# Designing an antibody Fv against a DUF669 domain protein

A tryptophan on a helix is the most distinctive residue of this site on a DUF669 domain-containing protein from Bacillales. Beside it lie strands bearing lysines, glutamates and aromatic side chains. No experimental measurements went into this work, so all structures and binding effects are computed predictions.

Target sequence: MAIKLNLNQEVKEAPQQIKAGEYEVTATNFDTKVVGDKNVISFEYEIRDDVEQEFQGRKIFQDDFFCTEKALWKIENASIAAGFTEEESEFEKYTEWAKAFLNKKLRLVVKYEEANNGKEYLRVKYYNKSRVAPPAPVDIDESELPF

Starting Fv: VH: EVQLVQSGAEVKKPGASVKVSCKASGYSFDDGFMYWVRQAPGQGLEWIGEIYTNSGGTNFNEKFKSRATLTVDTSTSTAYLELSSLRSEDTAVYYCARWEDFDYWGQGTLVTVSS VL: DIQMTQSPSSLSASVGDRVTITCKASQNVVSVLAWFQQKPGKAPKGLIRSASTLDSGVPSRFSGSGSGTDFTLTISSLQPEDFATYYCQQDLLTPDTFGQGTKVEIK

Modelled complex:
């Protein structure tokens, strides 16, 4: 079978990398994992498409929250930024916190780090309150979470 | 309480290396950034680099990248800065710091480079 | 590299004065701008992150504003303990860079 190439077009550009910056996001998903002997909740965010900003709809992956008392500072920062109330300040399990954080809206500062293998990874650096009026709350019923 | 405790002052000759330690306590060391900043006498602050303590991933000021190494030992909650090929202009106080969610700085380590 | 230019380089002020320090970035840093205070012989101390967020334990007389390239630190009523050197810093783009400092002196 012969092939026919269209050589009269510009070379297609690769998708532009998400730039380091500040973005309005939704916390859209999480997974649980074990690193060493510690439980970790790993969040994923989506750059909101209902806010005027670059990279709408793109994902920010692997924001890890260690489930230990010494690492609560990160959970606290994310919760304050997400607008948690005093009624949302106690949880029996870390995964109950994660369920409460799911679908929250906040403003992230993200920055690249170079790993030992030479690849760059986008990391969440700061959690800030959203500057956009909150939409109506969305209920999530996840009746069974691993921890 | 959070503490960052640095190793003691060093006197070095040009061309030598120095390794400054920064021992952390009172928080989870293995998730976050450790920053290294120096201040020459009478001068402002100069960022050397940073290390993400979970992965060992780094960013450097290009000025130092060929001479500086940042490492961590998570078993002792200690970060290290090693600077090689020292020159007299490397005389400075070297700080480790953490500032993302709460502001903590080591007490500083004076490194003097003189012939 | 992003240049951070502070104005003024130094100022003299009295207790109770309103003090304003500006910081200009050579390119857009969005809101990723911090302010630090340093007293002689001491490590720097963080005051403000993300342009306007006060660090824990920082008195409310300190405030920060701005985004993009133009930022301001304000001390609404200067106190004796506020005589120090102040630095702005961006840590969005590598390399992280500090302003040259603003020395706030008595009188």
């Amino acid at each position: 079978m012969a092939i026919k190439l269209n050589l009269n077009q510009e070379v297609k550009e690769a998708p532009q990398q998400i730039k380091a910056g500040e973005y309005e996001v939704t916390a859209t998903n999480f997974d649980t994992k074990v690193v060493g002997d510690k439980n970790v909740i790993s969040f994923e965010y989506e750059i909101r498409d209902d806010v005027e900003q670059e990279f709408q709809g793109r994902k920010i992956f692997q924001d890890d929250f260690f489930c230990t008392e010494k690492a609560l500072w990160k959970i606290e920062n994310a919760s304050i930024a997400a607008g948690f109330t005093e009624e949302e300040s106690e949880f029996e399990k870390y995964t109950e916190w994660a369920k409460a954080f799911l679908n929250k809206k906040l403003r992230l500062v993200v920055k690249y780090e170079e790993a030992n293998n030479g690849k760059e990874y986008l990391r969440v650096k700061y959690y800030n309150k959203s500057r956009v009026a909150p939409p109506a709350p969305v209920d999530i019923d996840e009746s069974e979470l691993p921890f | 309480e959070v503490q960052l405790v640095q190793s003691g002052a060093e006197v070095k000759k040009p061309g030598a290396s120095v390794k400054v330690s920064c021992k952390a306590s009172g928080y989870s060391f293995d998730d976050g950034f450790m920053y290294w900043v120096r201040q020459a006498p009478g001068q402002g602050l100069e960022w050397i680099g940073e290390i993400y303590t979970n992965s060992g991933g780094t960013n450097f000021n290009e000025k130092f990248k060929s001479r500086a190494t940042l490492t961590v030992d998570t078993s002792t909650s200690t970060a290290y800065l090693e600077l090689s090929s020292l020159r007299s202009e490397d005389t400075a106080v070297y700080y480790c710091a953490r500032w993302e969610d709460f502001d903590y700085w080591g007490q500083g380590t004076l490194v003097t480079v003189s012939s | 590299d992003i240049q951070m230019t502070q104005s003024p380089s130094s100022l003299s002020a009295s207790v109770g004065d309103r003090v304003t320090i500006t910081c200009k970035a050579s390119q857009n840093v969005v809101s990723v701008l911090a302010w630090f205070q340093q007293k002689p012989g001491k490590a720097p101390k963080g005051l403000i992150r993300s342009a306007s967020t006060l660090d824990s334990g920082v008195p409310s007389r300190f405030s920060g504003s701005g985004s993009g390239t133009d930022f301001t630190l304000t001390i609404s009523s200067l106190q004796p303990e506020d005589f120090a050197t102040y630095y702005c810093q961006q840590d969005l783009l590598t390399p992280d860079t500090f302003g040259q400092g603003t020395k706030v002196e008595i009188k």

Binder residues are marked HC (heavy chain) or LC (light chain), and unmarked residues belong to the target. Numbering is sequential along each chain, not by an antibody scheme. Each round was built on, and compared with, the best design so far.

## 1. LC L92F/L93Y

Two CDR-L3 leucines became aromatic. LC L92 had rested against target A20 and G21, while LC L93 only grazed A20. Predicted affinity decreased sharply, and the starting design was kept. The variant could not be placed reliably on the target. The rings may have been too bulky here, but neither can be blamed individually.

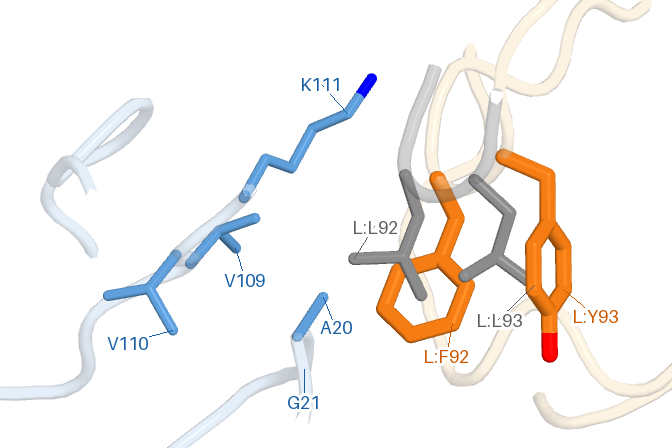
LC L92F/L93Y near target A20, G21 and V109 to K111, with old side chains in gray, new ones in orange and target residues in blue. Here and below, any dashes link polar atoms that lie close in one sampled model; some don't hold up in repeat predictions, and the text doesn't count them.

## 2. HC F33H

In CDR-H1, HC F33 lightly brushed target E113 and R123. With histidine there, predicted affinity was essentially unchanged, so phenylalanine stayed. HC H33 lay against E113 and hydrogen-bonded to it, while HC E100 shifted from Y126 to W73. The new bond may only have repaid the cost of taking polar groups out of water.

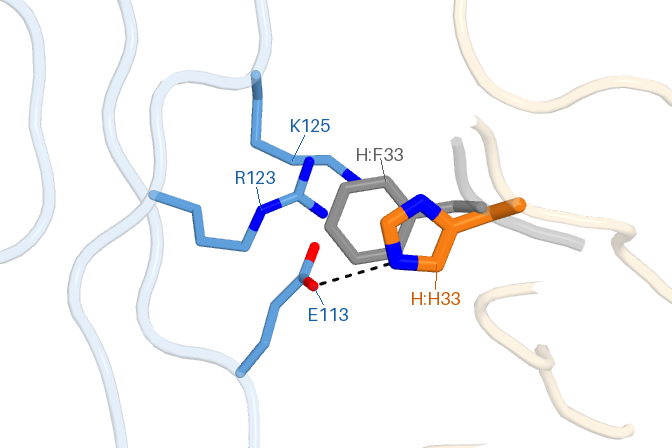
HC F33H with target E113, R123 and K125.

## 3. LC V30F

LC V30, in CDR-L1, sat against target E22. The phenylalanine variant was predicted to bind better and became the best design so far. The ring covered G21 as well as E22, and the backbone of neighboring LC S31 gained a hydrogen bond to E22. Glycine leaves the main chain exposed, which probably gave the ring a flat surface that valine could not reach.

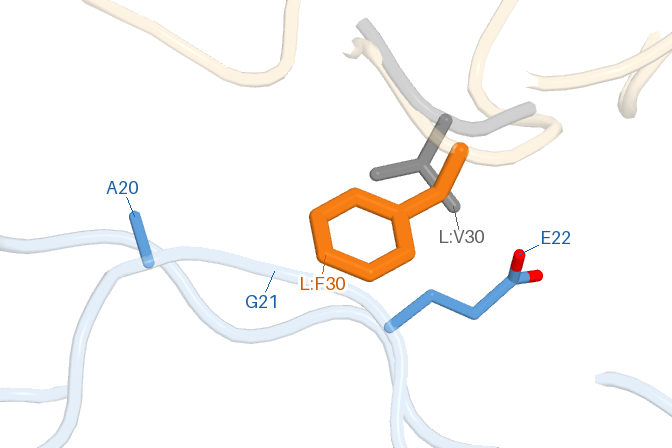
LC V30F beside target A20, G21 and E22.

## 4. LC F30H

Histidine replaced the phenylalanine spanning target G21 and E22. The modelled interaction got weaker, and LC F30 was retained. LC H30 still met E22 but lost G21, suggesting that a smaller, more polar ring covered this patch less well.

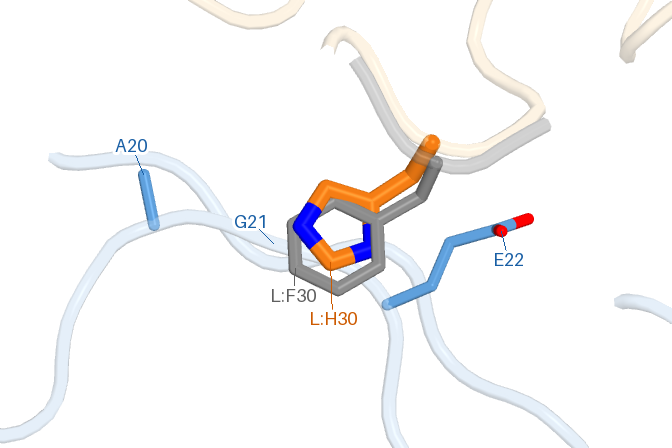
LC F30H beside target A20, G21 and E22.

## 5. HC S28G/D31N/F33W/W99F

Three substitutions fell in CDR-H1 and one in CDR-H3. HC S28 had touched target K70 and hydrogen-bonded to its backbone, HC D31 lay against W73, HC F33 met R123, and HC W99 skimmed Y126. Predicted affinity increased, and all four were carried forward.

HC W33 spread across E113, R123 and K125, whose long side chains offer carbon surface to a broad ring. HC N31 contacted F66 and K74 and hydrogen-bonded to the D64 backbone. HC F99 settled against Y126 and bonded to it through its own backbone, while LC R49 also gained a hydrogen bond to Y126. HC G28 only grazed K70 and W73. Broader packing plausibly helped, but no substitution was isolated as the cause.

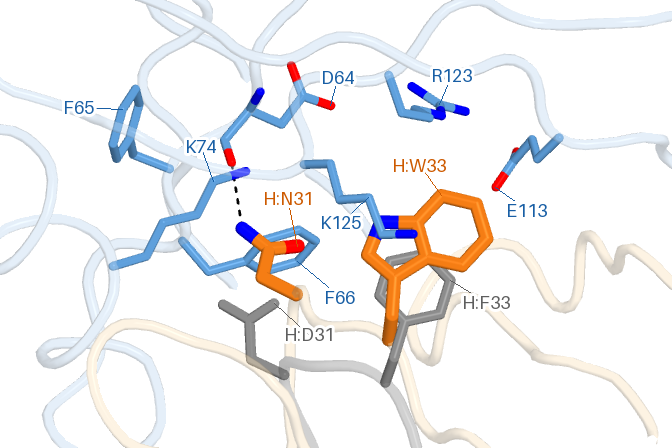
HC D31N/F33W with target D64, F65, F66, K74, E113, R123 and K125.

## 6. LC S31I

LC S31, in CDR-L1, hydrogen-bonded to target E22 and R131, with its backbone also engaging E22. The isoleucine variant was predicted to bind much worse and was dropped. LC I31 leaned on R131, but the position's hydrogen bonds were all gone. A branched hydrocarbon probably left these charged groups without a polar partner and displaced the loop backbone.

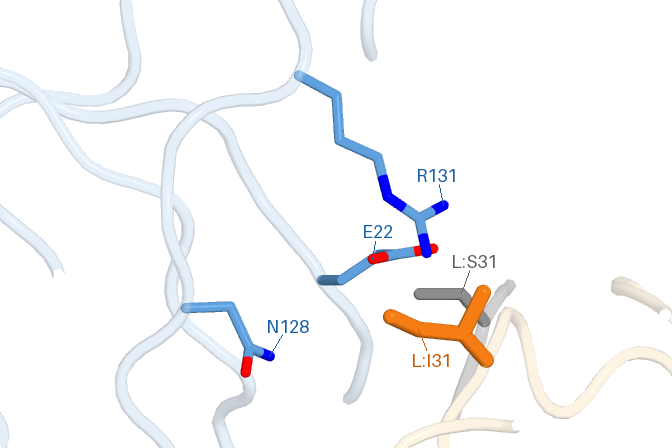
LC S31I among target E22, N128 and R131.

## 7. LC D91T

In CDR-L3, LC D91 formed a salt bridge and a backbone hydrogen bond with target K125, and both touched and hydrogen-bonded to Y126. Threonine made the modelled interaction weaker, so aspartate remained. LC T91 kept the hydrogen bonds but lost the salt bridge and the packing against Y126. HC F99 and LC R49 also lost their bonds to Y126. LC D96 took up a salt bridge with K125, apparently too little to offset the looser hold on this strand.

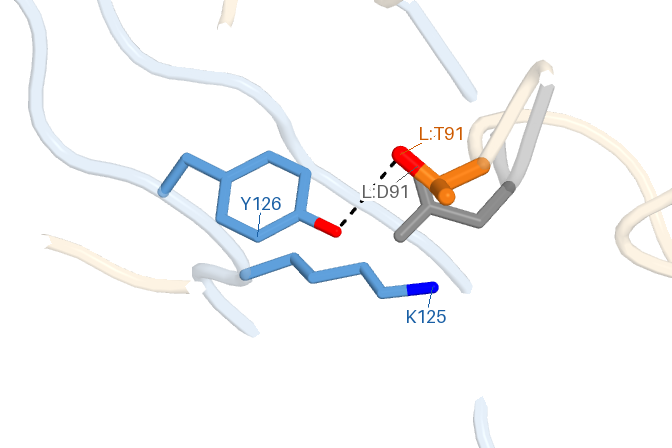
LC D91T with target K125 and Y126.

## 8. LC R49W

The framework residue LC R49 hydrogen-bonded to target Y126. Predicted affinity decreased with tryptophan, which was not kept. LC W49 found no lasting contact with the target, HC F99 lost its backbone bond to Y126, and HC W33 came away from E113. A rigid indole probably could not mimic the reach of arginine and may have disturbed nearby loops.

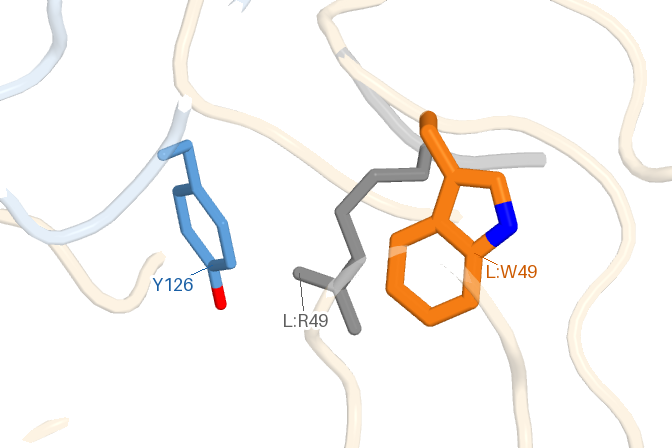
LC R49W near target Y126.

## 9. HC F29L/T53L

HC F29 in CDR-H1 made only glancing contact with target K70, and HC T53 in CDR-H2 had no steady partner on the target. The double leucine variant was predicted to bind better and became the best design so far.

Neither leucine engaged the target consistently. Instead, HC D30 gained a salt bridge with K38 and contact with F66, and HC W33 hydrogen-bonded to the V124 backbone. HC N31 left K74, and HC F99 lost its backbone bond to Y126. The effect was probably indirect, with one or both leucines repositioning the loops.

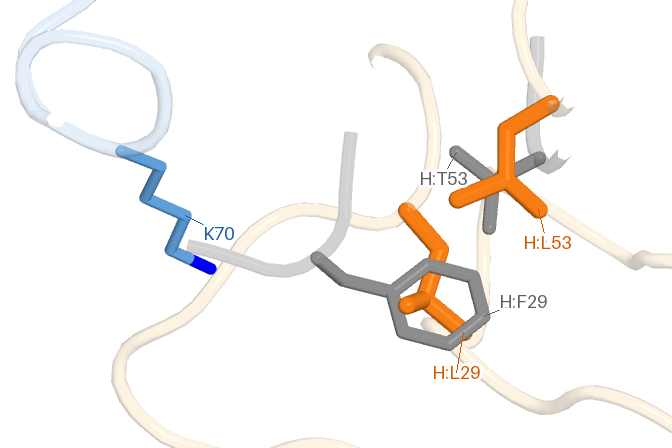
HC F29L/T53L with target K70.

## 10. HC N31G

HC N31, in CDR-H1, now rested against target F66. Replacing it with glycine left the modelled interaction about as strong as before, and asparagine stayed. HC G31 made no persistent contact, which suggests that this side chain contributed little in the current design.

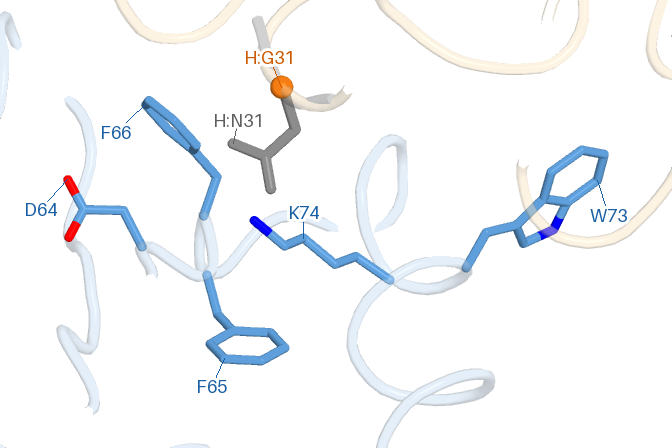
HC N31G near target D64, F65, F66, W73 and K74.

## 11. HC W33Q/G57Y

HC W33 covered target E113, R123 and K125 and bonded to the V124 backbone, while HC G57 in CDR-H2 just reached E113 and E114. The variant was predicted to bind worse, and both substitutions were discarded.

HC Y57 lay across E113, E114, A115 and Y121, but HC Q33 only brushed K125. HC Y35 and HC Y52 also lost their packing against K125 and R123, respectively. Loss of the indole is the likelier cause, although the tyrosine was never tried alone.

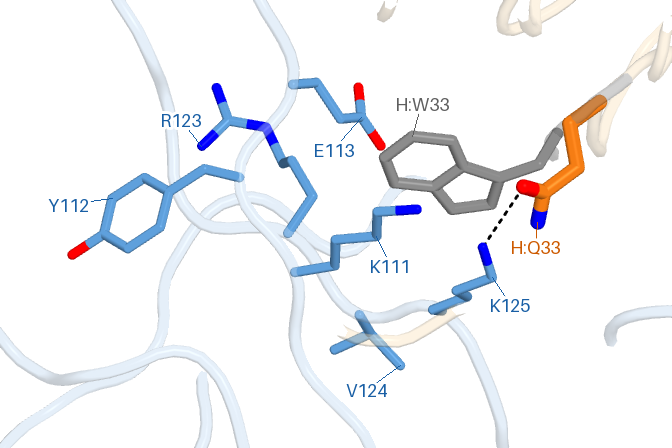
HC W33Q facing target K111, Y112, E113, R123, V124 and K125.

## 12. LC S31N

Asparagine replaced the CDR-L1 serine that hydrogen-bonded to target E22 and R131. Predicted affinity held about level, so serine was retained. LC N31 bonded to both residues and pressed against R131, though the backbone bond to E22 was lost. Elsewhere, HC D101 came close to the like-charged E76. Set beside the isoleucine result, this suggests that LC position 31 needs hydrogen bonding more than serine itself.

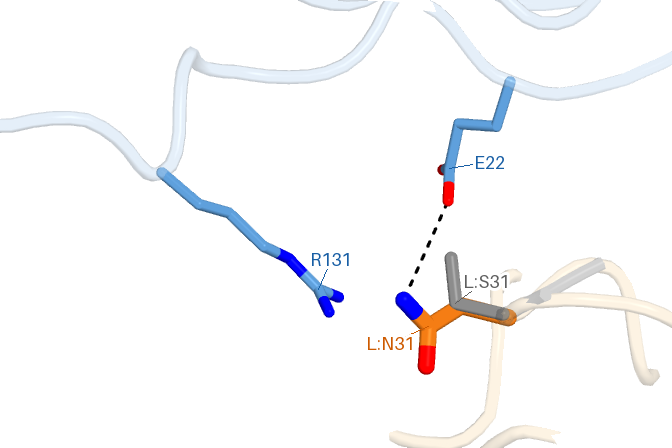
LC S31N with target E22 and R131.

## 13. HC E100F and LC F30E/S50T/D91E

HC E100 in CDR-H3 touched target W73, LC F30 covered G21 and E22, LC S50 in CDR-L2 hydrogen-bonded to N128, and LC D91 held K125 and Y126. The variant was predicted to bind about as well, and none of the four was adopted.

HC F100 stayed against W73, and LC T50 kept N128 while adding a backbone hydrogen bond to R131. LC E30 bonded to the E22 backbone but put two negative charges close together. LC E91 kept Y126 and lost K125. Gains and losses may have cancelled, so no single substitution can be called harmless.

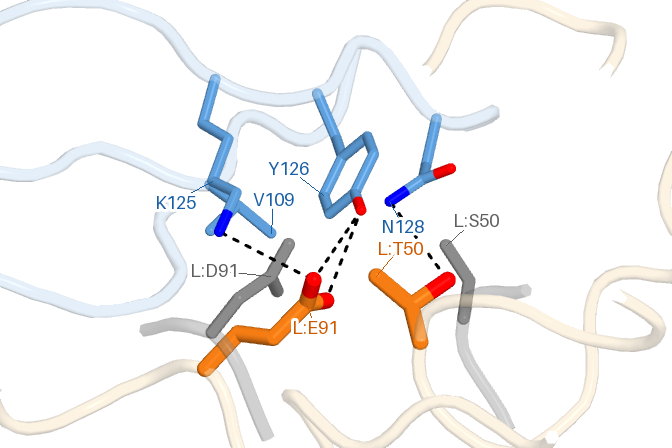
LC S50T/D91E with target V109, K125, Y126 and N128.

## 14. HC Y27R/F99Y and LC S50T/L93N

HC Y27 in CDR-H1 lay against target W73, and LC S50 bonded to N128. HC F99 skimmed Y126, as LC L93 did A20 and K111. Predicted affinity showed no clear change, and the set was left behind.

HC R27 and HC Y99 kept their predecessors' contacts, while LC N93 drew away from the target. LC T50 retained its bond to N128, rested against Y126 and N128, and again reached R131 through its backbone. These additions were either minor or offset by the other substitutions.

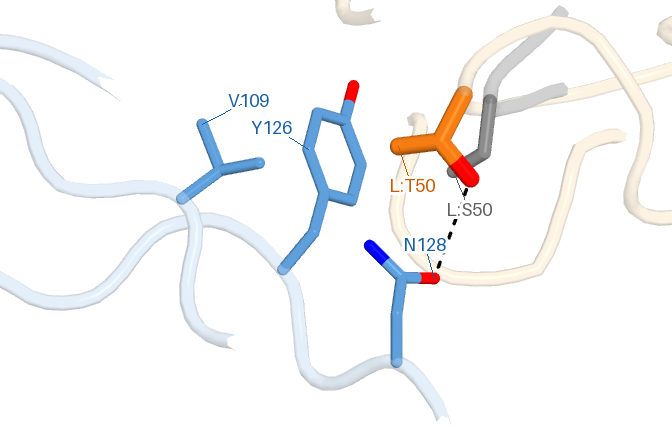
LC S50T with target V109, Y126 and N128.

## 15. HC D101I

HC D101, in CDR-H3, lightly touched target W73 and N77. With isoleucine the modelled interaction got stronger, and the substitution was kept. HC I101 only grazed N77, while HC G28 gained a backbone-to-backbone hydrogen bond with K70. The direct contacts do not explain the gain. Removing a negative charge near E76, which the aspartate had approached in round 12, is one possibility.

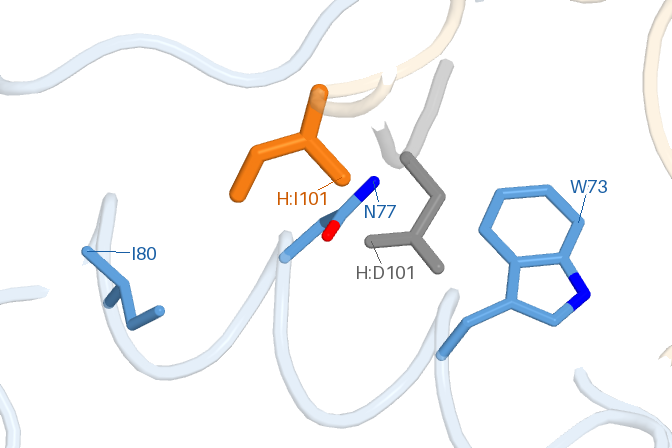
HC D101I beside target W73, N77 and I80.

## The final design

The best design overall carried HC S28G/F29L/D31N/F33W/T53L/W99F/D101I and LC V30F. It was predicted to bind far better than the starting Fv, and its interface was modelled with confidence.

Final Fv: VH: EVQLVQSGAEVKKPGASVKVSCKASGYGLDNGWMYWVRQAPGQGLEWIGEIYLNSGGTNFNEKFKSRATLTVDTSTSTAYLELSSLRSEDTAVYYCARFEIFDYWGQGTLVTVSS VL: DIQMTQSPSSLSASVGDRVTITCKASQNVFSVLAWFQQKPGKAPKGLIRSASTLDSGVPSRFSGSGSGTDFTLTISSLQPEDFATYYCQQDLLTPDTFGQGTKVEIK

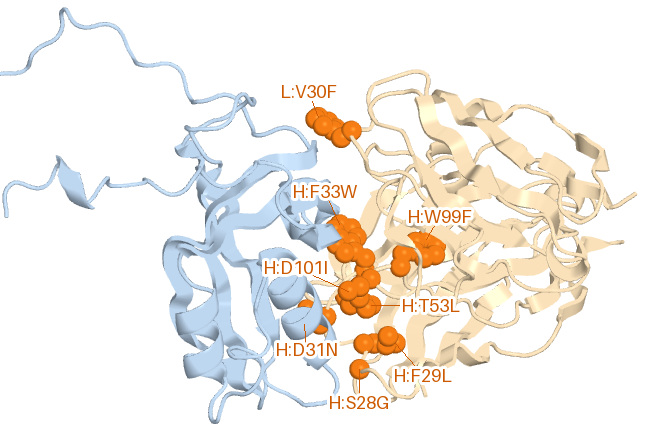
The final complex, with the target in pale blue, the binder in pale orange and side chains that differ from the start as orange spheres.

## What the predictions favor at this site

Target K111 and K125 were met by acidic side chains at HC E50 and LC D96, with LC D91 also holding K125 and Y126. These were present from the start, and of them only LC D91 was varied. The predictions favor keeping that aspartate, and keeping LC R49, although the arginine's bond to Y126 was absent from the final model.

Broad aromatic rings suited two patches: phenylalanine at LC 30 over G21 and E22, and, on evidence from combined substitutions, tryptophan at HC 33 over E113, R123 and K125. Between E22 and R131, LC 31 favored a small hydrogen-bonding side chain, either serine or asparagine.

On the helical side, HC Y27, HC N31 and HC E100 surrounded W73, and HC D30 paired with K38. This region appeared more tolerant, with isoleucine preferred to aspartate at HC 101. Residues without direct contacts also deserve attention, as the leucine pair at HC 29 and HC 53 suggested.

The predictions argue most strongly against a branched hydrophobic residue at LC 31 and paired aromatics at LC 92 and LC 93. They also disfavor histidine at LC 30, threonine at LC 91, tryptophan at LC 49, and giving up HC W33 in exchange for a tyrosine at HC 57.